# Tuning a nanobody against ribonuclease VapC

The surface this nanobody covers on ribonuclease VapC, from Acidobacteriota, runs from a helical patch across a strand to a cluster of loops. It mixes hydrophobic side chains, acidic groups and exposed backbone.

Target sequence: MSVGRKPSVSSPVVLDTSAIVALLDEEPGADLVRSVIFNAAISAVTLAEAYSILSKRGQDGIAALSEIRFAIEHVIPFTEDQAETAGALRGPTKHAGLSLGDRACIALAIALGVELYTADRIWATLNLPCTIKLIR

Starting nanobody: QVQLQESGGGLVQPGGSLRLSCAASGSISRFNSLGWYRQDPGKGRELVALITREGRALYAGSVKGRFTISRDNAKNTVYLEMSSLKPEDTAVYYCNANRANRELTIEQFWGQGTQVTVSS

Backbone model:
């Protein structure tokens, strides 16, 4: 899939795995992700999750992700400060089943002070200290 | 409590350049991110640029390629180098420092703002 290069008019944002998959699979919300992807950051943990999911689809999945990887300017390392935040997020998010990878994504958005785009509606219900933007 | 003070704003012609500085009263090395926001009259503040503790800079699409954020931890100062300025860049510019702690409390510190006016 080709993302195309468009100027973004939005501030930098963080994308989670569901937003990336939505773009790749042309799900509802894909157009919104496309509009911000050139100004997006993702956690390195999010990238690992995306590759893990798409590797199960064989080379077509990997190729598709590789194309949008060029559009994503910033892959941010998972740092010790982010690890502390991700750990602290376990309690408030355990009932919703958020994985360590999900909490790493949230920790990045918190660390940067930017909005987090996701397709997962449950994240908006969790009273997280970052702004959750639902893509659909 | 850290205090932030911006300087370097002013009036400049389109195509011109300015350098904004933000001096902190304490160490900036402890913040997760430092940034510059701007505000048009009657609107909320919008993120212009941020820089992580590790030195990675992120920019709003409208300023990519024209603005550069940097930090000098030894001087506890954050800079915004602005070039190829346009009338649309006219705003009050605010310095921001952001720190999340283990209790999931986000501490934000803001400067008083400095006016940038781009006018022919």
């Amino acid at each position: 899939m080709s993302v195309g290069r468009k100027p973004s008019v939005s501030s930098p944002v963080v994308l989670d795995t569901s937003a990336i998959v939505a773009l790749l699979d042309e799900e509802p919300g894909a157009d919104l992700v496309r509009s911000v992807i050139f100004n997006a950051a993702i956690s390195a943990v999010t990238l690992a999750e995306a590759y893990s999911i798409l590797s199960k689809r064989g080379q077509d999945g990997i190729a598709a992700l590789s194309e949008i990887r060029f559009a994503i300017e910033h892959v941010i390392p998972f740092t010790e400060d982010q690890a502390e935040t991700a750990g602290a997020l376990r309690g408030p998010t355990k009932h919703a089943g958020l994985s360590l990878g999900d909490r790493a994504c949230i920790a990045l958005a918190i660390a940067l002070g930017v909005e987090l785009y996701t397709a997962d509606r449950i994240w908006a219900t969790l009273n997280l200290p970052c702004t959750i933007k639902l893509i659909r | 409590q850290v205090q932030l003070q911006e300087s370097g704003g002013g009036l400049v012609q389109p195509g011109g350049s300015l350098r904004l500085s933000c001096a902190a009263s304490g160490s900036i090395s402890r913040f997760n991110s430092l940034g510059w926001y701007r505000q048009d009259p009657g609107k909320g503040r919008e993120l212009v640029a941020l820089i992580t503790r590790e030195g990675r800079a992120l920019y709003a699409g409208s300023v990519k390629g024209r603005f550069t954020i940097s930090r000098d931890n030894a001087k506890n100062t954050v800079y915004l180098e602005m070039s190829s300025l346009k009338p649309e860049d006219t705003a009050v510019y605010y310095c921001n420092a952001n720190r999340a702690n283990r209790e999931l409390t986000i501490e934000q510190f803001w400067g008083q703002g400095t006016q940038v006016t781009v006018s022919s």

Numbering is sequential along each chain, with no antibody scheme. The nanobody's CDR1 and CDR3 face the target's helices, including D81 and I110 to L112. CDR2 reaches from there across H74 and I76, and the framework meets loops near P12 and N39.

Every structure and binding outcome here is a computed prediction, with no affinity measurement behind it. Each design mutates the parent, meaning the best nanobody so far, and is compared with it.

1. What does S33T do in CDR1? Prediction: it is expected to hurt badly. S33 hydrogen-bonds to the backbone of target A111 and rests against L112, whereas the mutant cannot be placed reliably on the target. Threonine keeps the hydroxyl but adds a methyl group, which may crowd a tight spot. The parent stays.

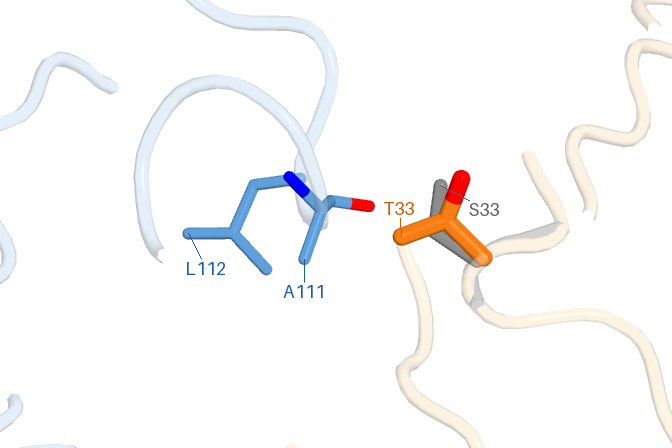
S33T laid onto the parent's pose near target A111 and L112, with the old side chain gray, the new one orange and target residues blue. Each close-up shows one of several predicted models, with close polar atoms joined by dashes; the text counts only contacts that most of the models share.

2. How about N32S in CDR1 with A100L in CDR3? Prediction: a large loss, so neither is kept. In the parent, N32 leans on target A111 and A100 grazes I110. One side chain shrinks as the other grows, and with no dependable pose for the mutant, the cause stays unclear.

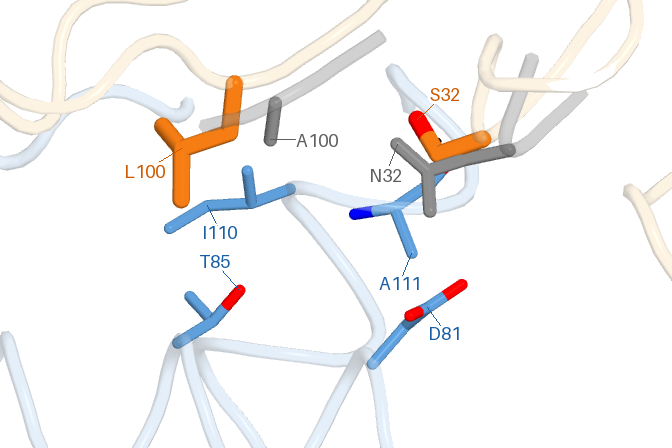
N32S and A100L, with target D81, T85, I110 and A111.

3. What happens with S33Y in CDR1 plus A100F and L104V in CDR3? Prediction: the design ranks far lower and is dropped. Aromatic rings replace small residues beside target A111 and I110, while valine shortens the leucine that lay against A88 and L89. Crowding or lost packing could be responsible, but the pose is too uncertain to tell.

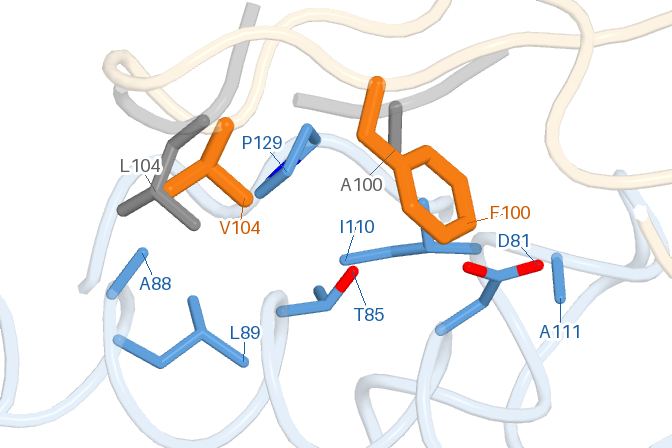
L104V and A100F, with target residues including A88, L89, I110 and A111.

4. What follows from R56I in CDR2? Prediction: it is expected to help. Arginine contacted target I76, while isoleucine nestles against H74, I76 and P77, and the binder's neighboring A57 gains a backbone hydrogen bond to H74. A compact hydrophobic side chain probably suits this largely nonpolar stretch and lets the backbone settle against the strand. This design becomes the parent.

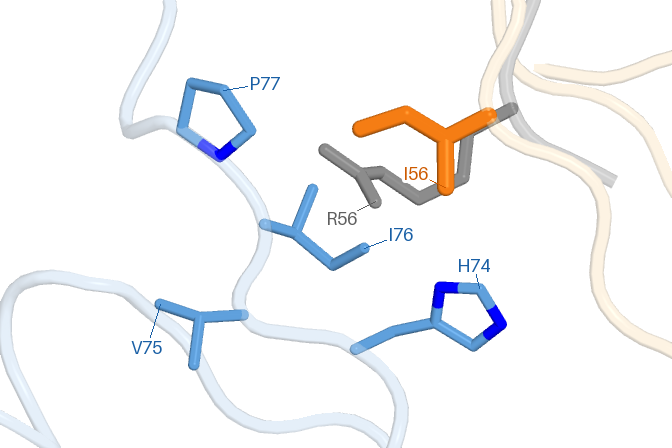
R56I beside target H74, V75, I76 and P77.

5. How does R53S in CDR2 fare with N98R in CDR3? Prediction: a gain, and both are carried forward. Serine gives up the salt bridge to target D81. N98 hydrogen-bonded to the target backbone at I110 and A111; arginine keeps the I110 bond and reaches G113. Its positive charge may suit the backbone carbonyls at this helix end, though the two mutations are not tested separately.

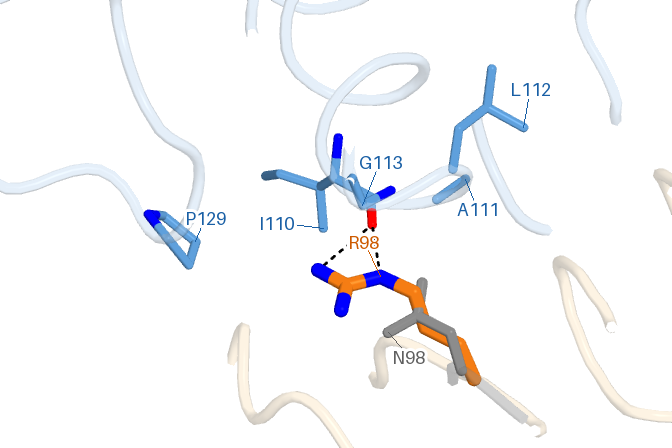
N98R with target I110, A111, L112, G113 and P129.

6. What about Y59Q in CDR2 and I106V in CDR3? Prediction: the design ranks about level, so the parent stays. Y59's backbone hydrogen bond to target N39 gives way to faint contact with P12 and N39. Valine only brushes I110 and P129, where isoleucine pressed against P129. The thinner contacts do not explain the unchanged outcome.

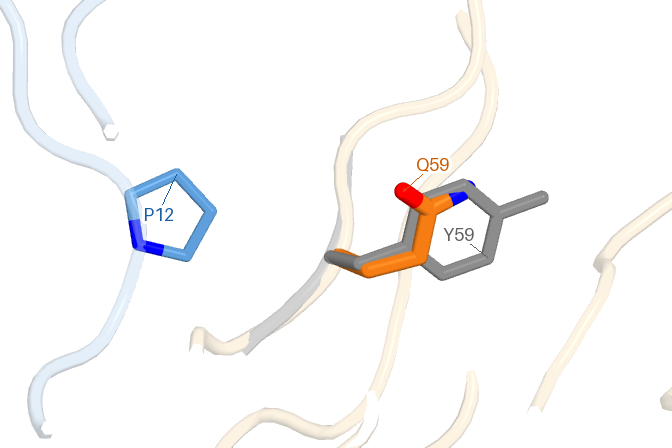
Y59Q near target P12.

7. Does L58M in CDR2 make a difference? Prediction: essentially no change. Leucine sits against target P12 and H74, and the longer, more flexible methionine keeps both while reaching A41. Either hydrophobic side chain seems to fill this spot adequately. Leucine is retained.

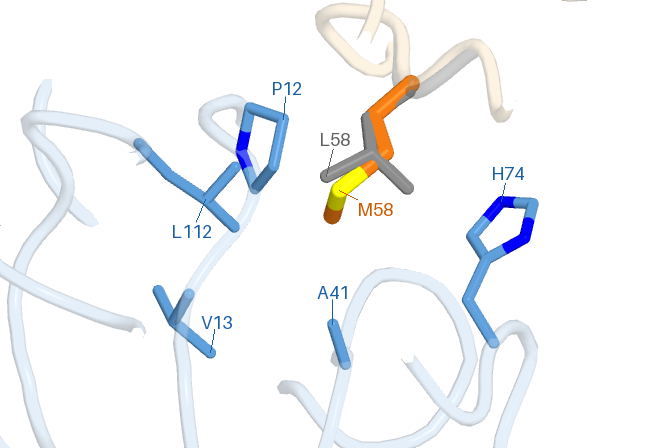
L58M among target P12, V13, A41, H74 and L112.

8. What does N32T do in CDR1? Prediction: binding is expected to stay about the same. Threonine keeps asparagine's contact with target A111, hydrogen-bonds to its backbone and also touches D81. The small polar residue seems to fit, but its added contacts bring no clear advantage, and the parent stands.

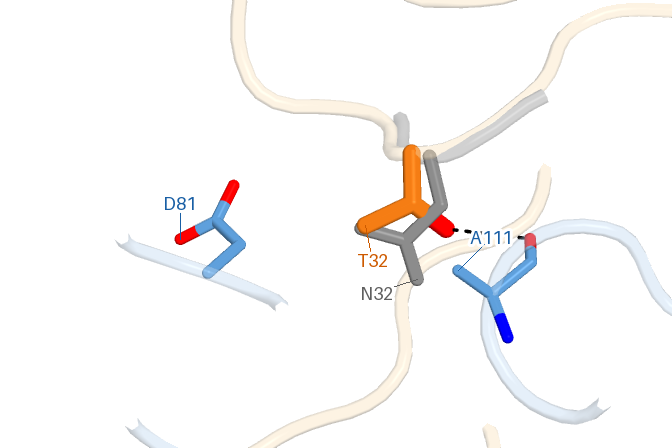
N32T with target D81 and A111.

9. How do L50V, T52V and Y59F work out in CDR2? Prediction: no clear gain or loss, and none is kept. V50 holds leucine's contact with target L112, V52 meets it more fully than threonine did, and the binder's L58 joins them. F59 preserves the bond to target N39, which uses the binder's backbone and so needs no tyrosine hydroxyl.

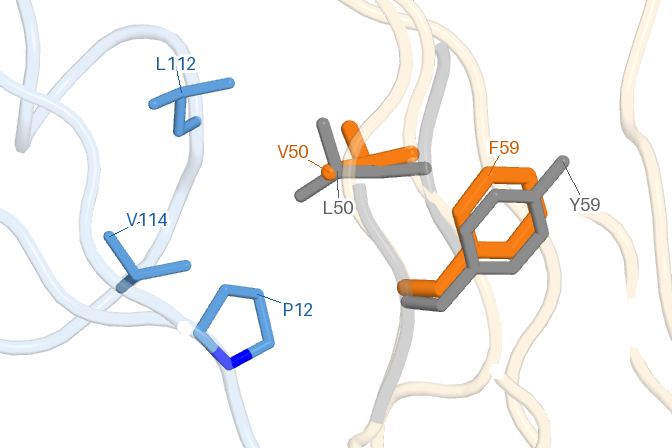
Y59F and L50V, with target P12, L112 and V114.

10. What if N32T in CDR1 comes with S53R in CDR2 and T105P in CDR3? Prediction: the trio is predicted to strengthen binding and becomes the parent. T32 adds a hydrogen bond to target D81 while still touching A111, and R53 restores the D81 salt bridge that serine lacked. P105 skims target P129, where threonine made no lasting contact, and may stiffen the loop. The binder's A100 now meets D81 and R98 meets L112, although R98 loses its I110 bond, I106 leaves P129 and E54 comes near the like-charged D81. Better pairing with D81 is a plausible reason, but N32T alone was neutral and the other two are not isolated.

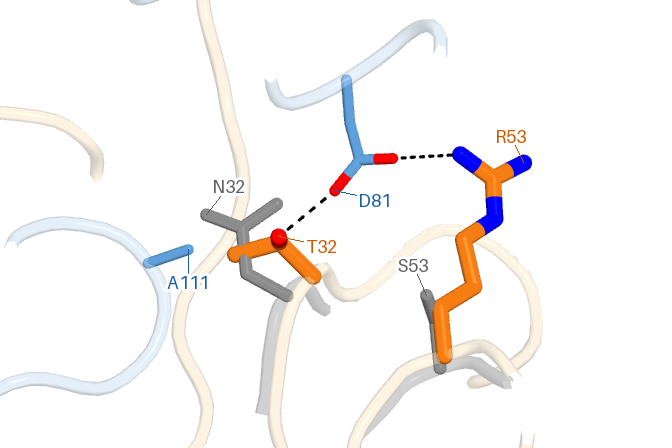
N32T and S53R, with target D81 and A111.

11. What is the effect of S33I in CDR1? Prediction: it is expected to hurt, so serine stays. Isoleucine lies against target A111 and L112 but cannot make serine's hydrogen bond to the A111 backbone. The binder's T32 also slips off A111, and new bonds from R98 to the target backbone apparently do not compensate. Since threonine fared badly too, size probably matters here alongside the hydroxyl.

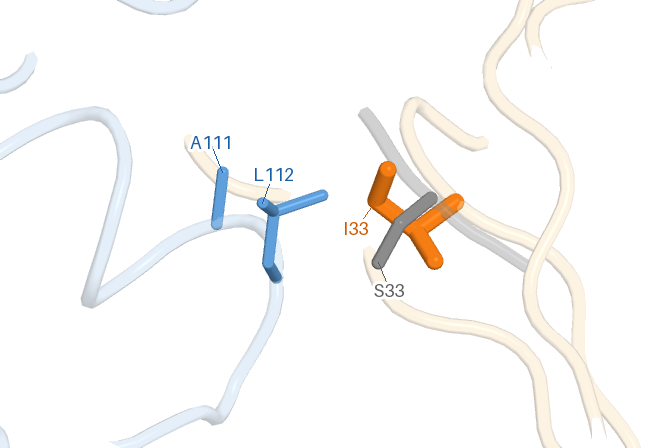
S33I beside target A111 and L112.

12. Where does A57D in CDR2 lead, together with A100H and I106T in CDR3? Prediction: the design ranks lower and is set aside. D57 keeps the backbone bond to target H74, and H100 adds an E84 hydrogen bond to alanine's contacts with D81 and E84. However, the more polar T106 loosens isoleucine's hold on target I110. CDR1 also loses its hydrogen bonds to D81 and A111, perhaps displaced by the larger histidine.

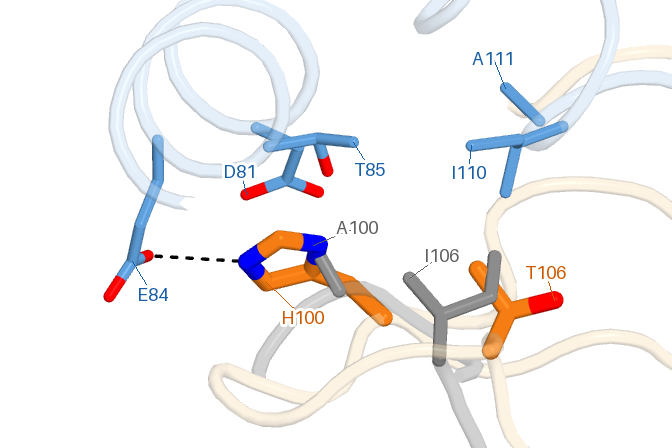
A100H and I106T, with target D81, E84, T85, I110 and A111.

13. How do A100N, E103K and I106Y fare in CDR3? Prediction: a loss, leaving the parent in place. N100 hydrogen-bonds to target D81 and E84, which alanine simply touched. Y106 keeps the I110 contact, reaches A111 and bonds to T85, while K103 loses glutamate's light touch on A88. Meanwhile, the binder's T32 and R102 lose packing against D81 and E84, respectively. The new bonds may not repay the cost of rearranging neighbors and shedding water.

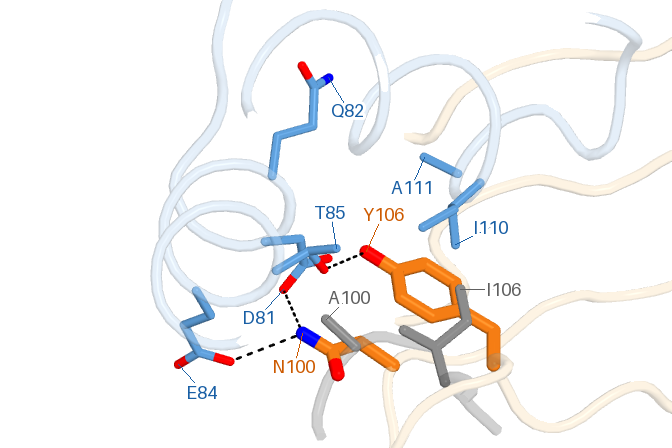
I106Y and A100N, with target residues including D81, E84, T85 and I110.

14. What comes of R102M, E103F and I106T in CDR3? Prediction: this design is predicted to bind worse and is not kept. Methionine still touches target E84 but lacks arginine's complementary charge. F103 finds no lasting partner where glutamate brushed A88, and T106 stays against I110. The binder's T32 also loses its D81 bond and A111 contact. Weaker pairing with the acidic helix may contribute, though no single mutation can be blamed.

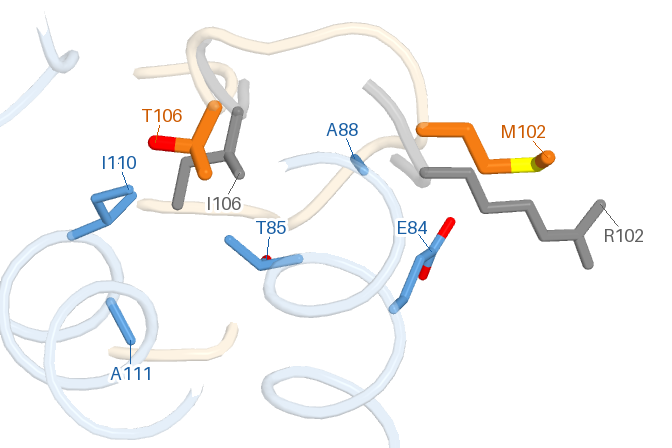
I106T and R102M, with target E84, T85, A88, I110 and A111.

15. What about R30S and T32N in CDR1, with I56R in CDR2? Prediction: they are predicted to weaken binding sharply, and the parent stays. The mutations replace T32, which bonded to target D81, and I56, which covered H74 and I76, and no reliable pose emerges. Yet N32 and R56 both sat at the starting interface, and R30 had no persistent target contact, so contacts do not explain the size of the drop.

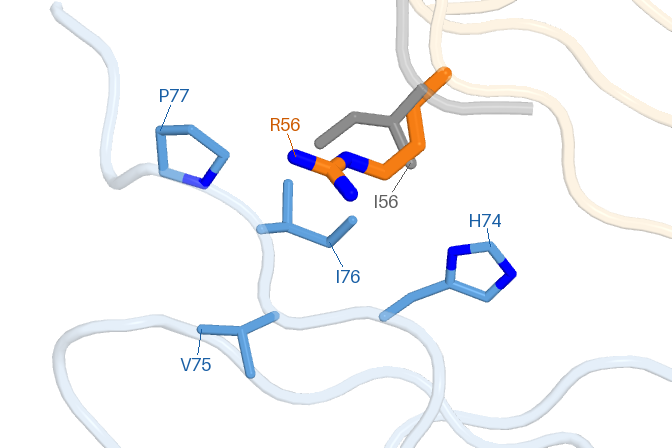
I56R near target H74, V75, I76 and P77.

16. How do T52V and I56L in CDR2 combine with R98K in CDR3? Prediction: the design ranks lower and is dropped. V52, like threonine, only grazes target L112. Leucine skims V75, I76 and P77, where isoleucine sat snugly against H74 and I76, and lysine loosens arginine's contact with L112 and G113. Even chemically conservative swaps seem able to spoil the fit when shape changes.

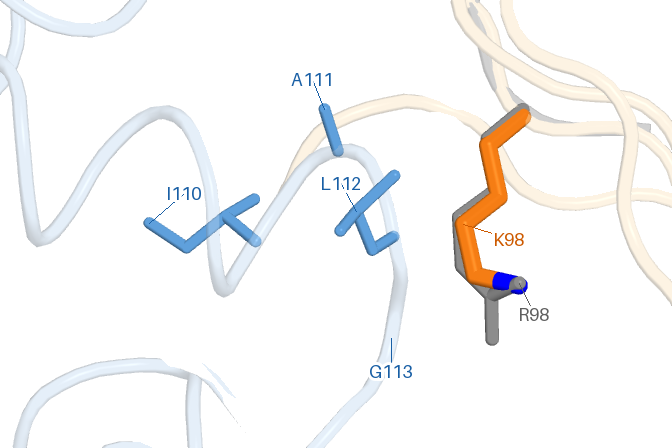
R98K with target I110, A111, L112 and G113.

The best overall is design 10, which ranks far higher than the start and has a confidently predicted interface. Its net mutations are N32T, R56I, N98R and T105P.

Final nanobody: QVQLQESGGGLVQPGGSLRLSCAASGSISRFTSLGWYRQDPGKGRELVALITREGIALYAGSVKGRFTISRDNAKNTVYLEMSSLKPEDTAVYYCNARRANRELPIEQFWGQGTQVTVSS

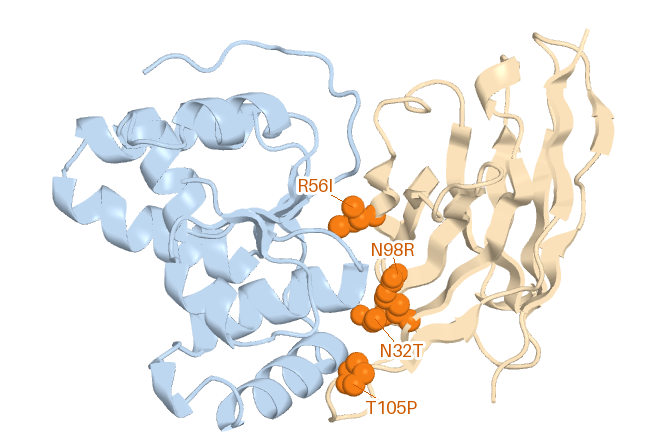
The final complex, with the target pale blue, the binder pale orange and side chains that differ from the start as orange spheres.

So what does this target want? At the helices, the predictions favor a small serine at binder position 33, bonded to the backbone of target A111. They favor T32 and R53 together at target D81, with R102 near E84, R98 against L112 and G113, and hydrophobic L104 and I106 over A88, L89 and I110. Support for these is less direct, since it comes from combined mutations.

Along the strand, the clearest predicted gain is isoleucine at binder position 56, against target H74 and I76. Leucine or methionine serves at 58, and leucine or valine at 50. At the target's loops, the favored design keeps binder Y59's backbone bond to N39 and K64's salt bridge to E73.

The predictions argue against enlarging binder position 33. They also suggest caution with anything bigger than alanine at 100, or with threonine or tyrosine at 106, although those always came with other mutations. Added contacts are not expected to help reliably, especially when they unsettle CDR1 around target D81 and A111.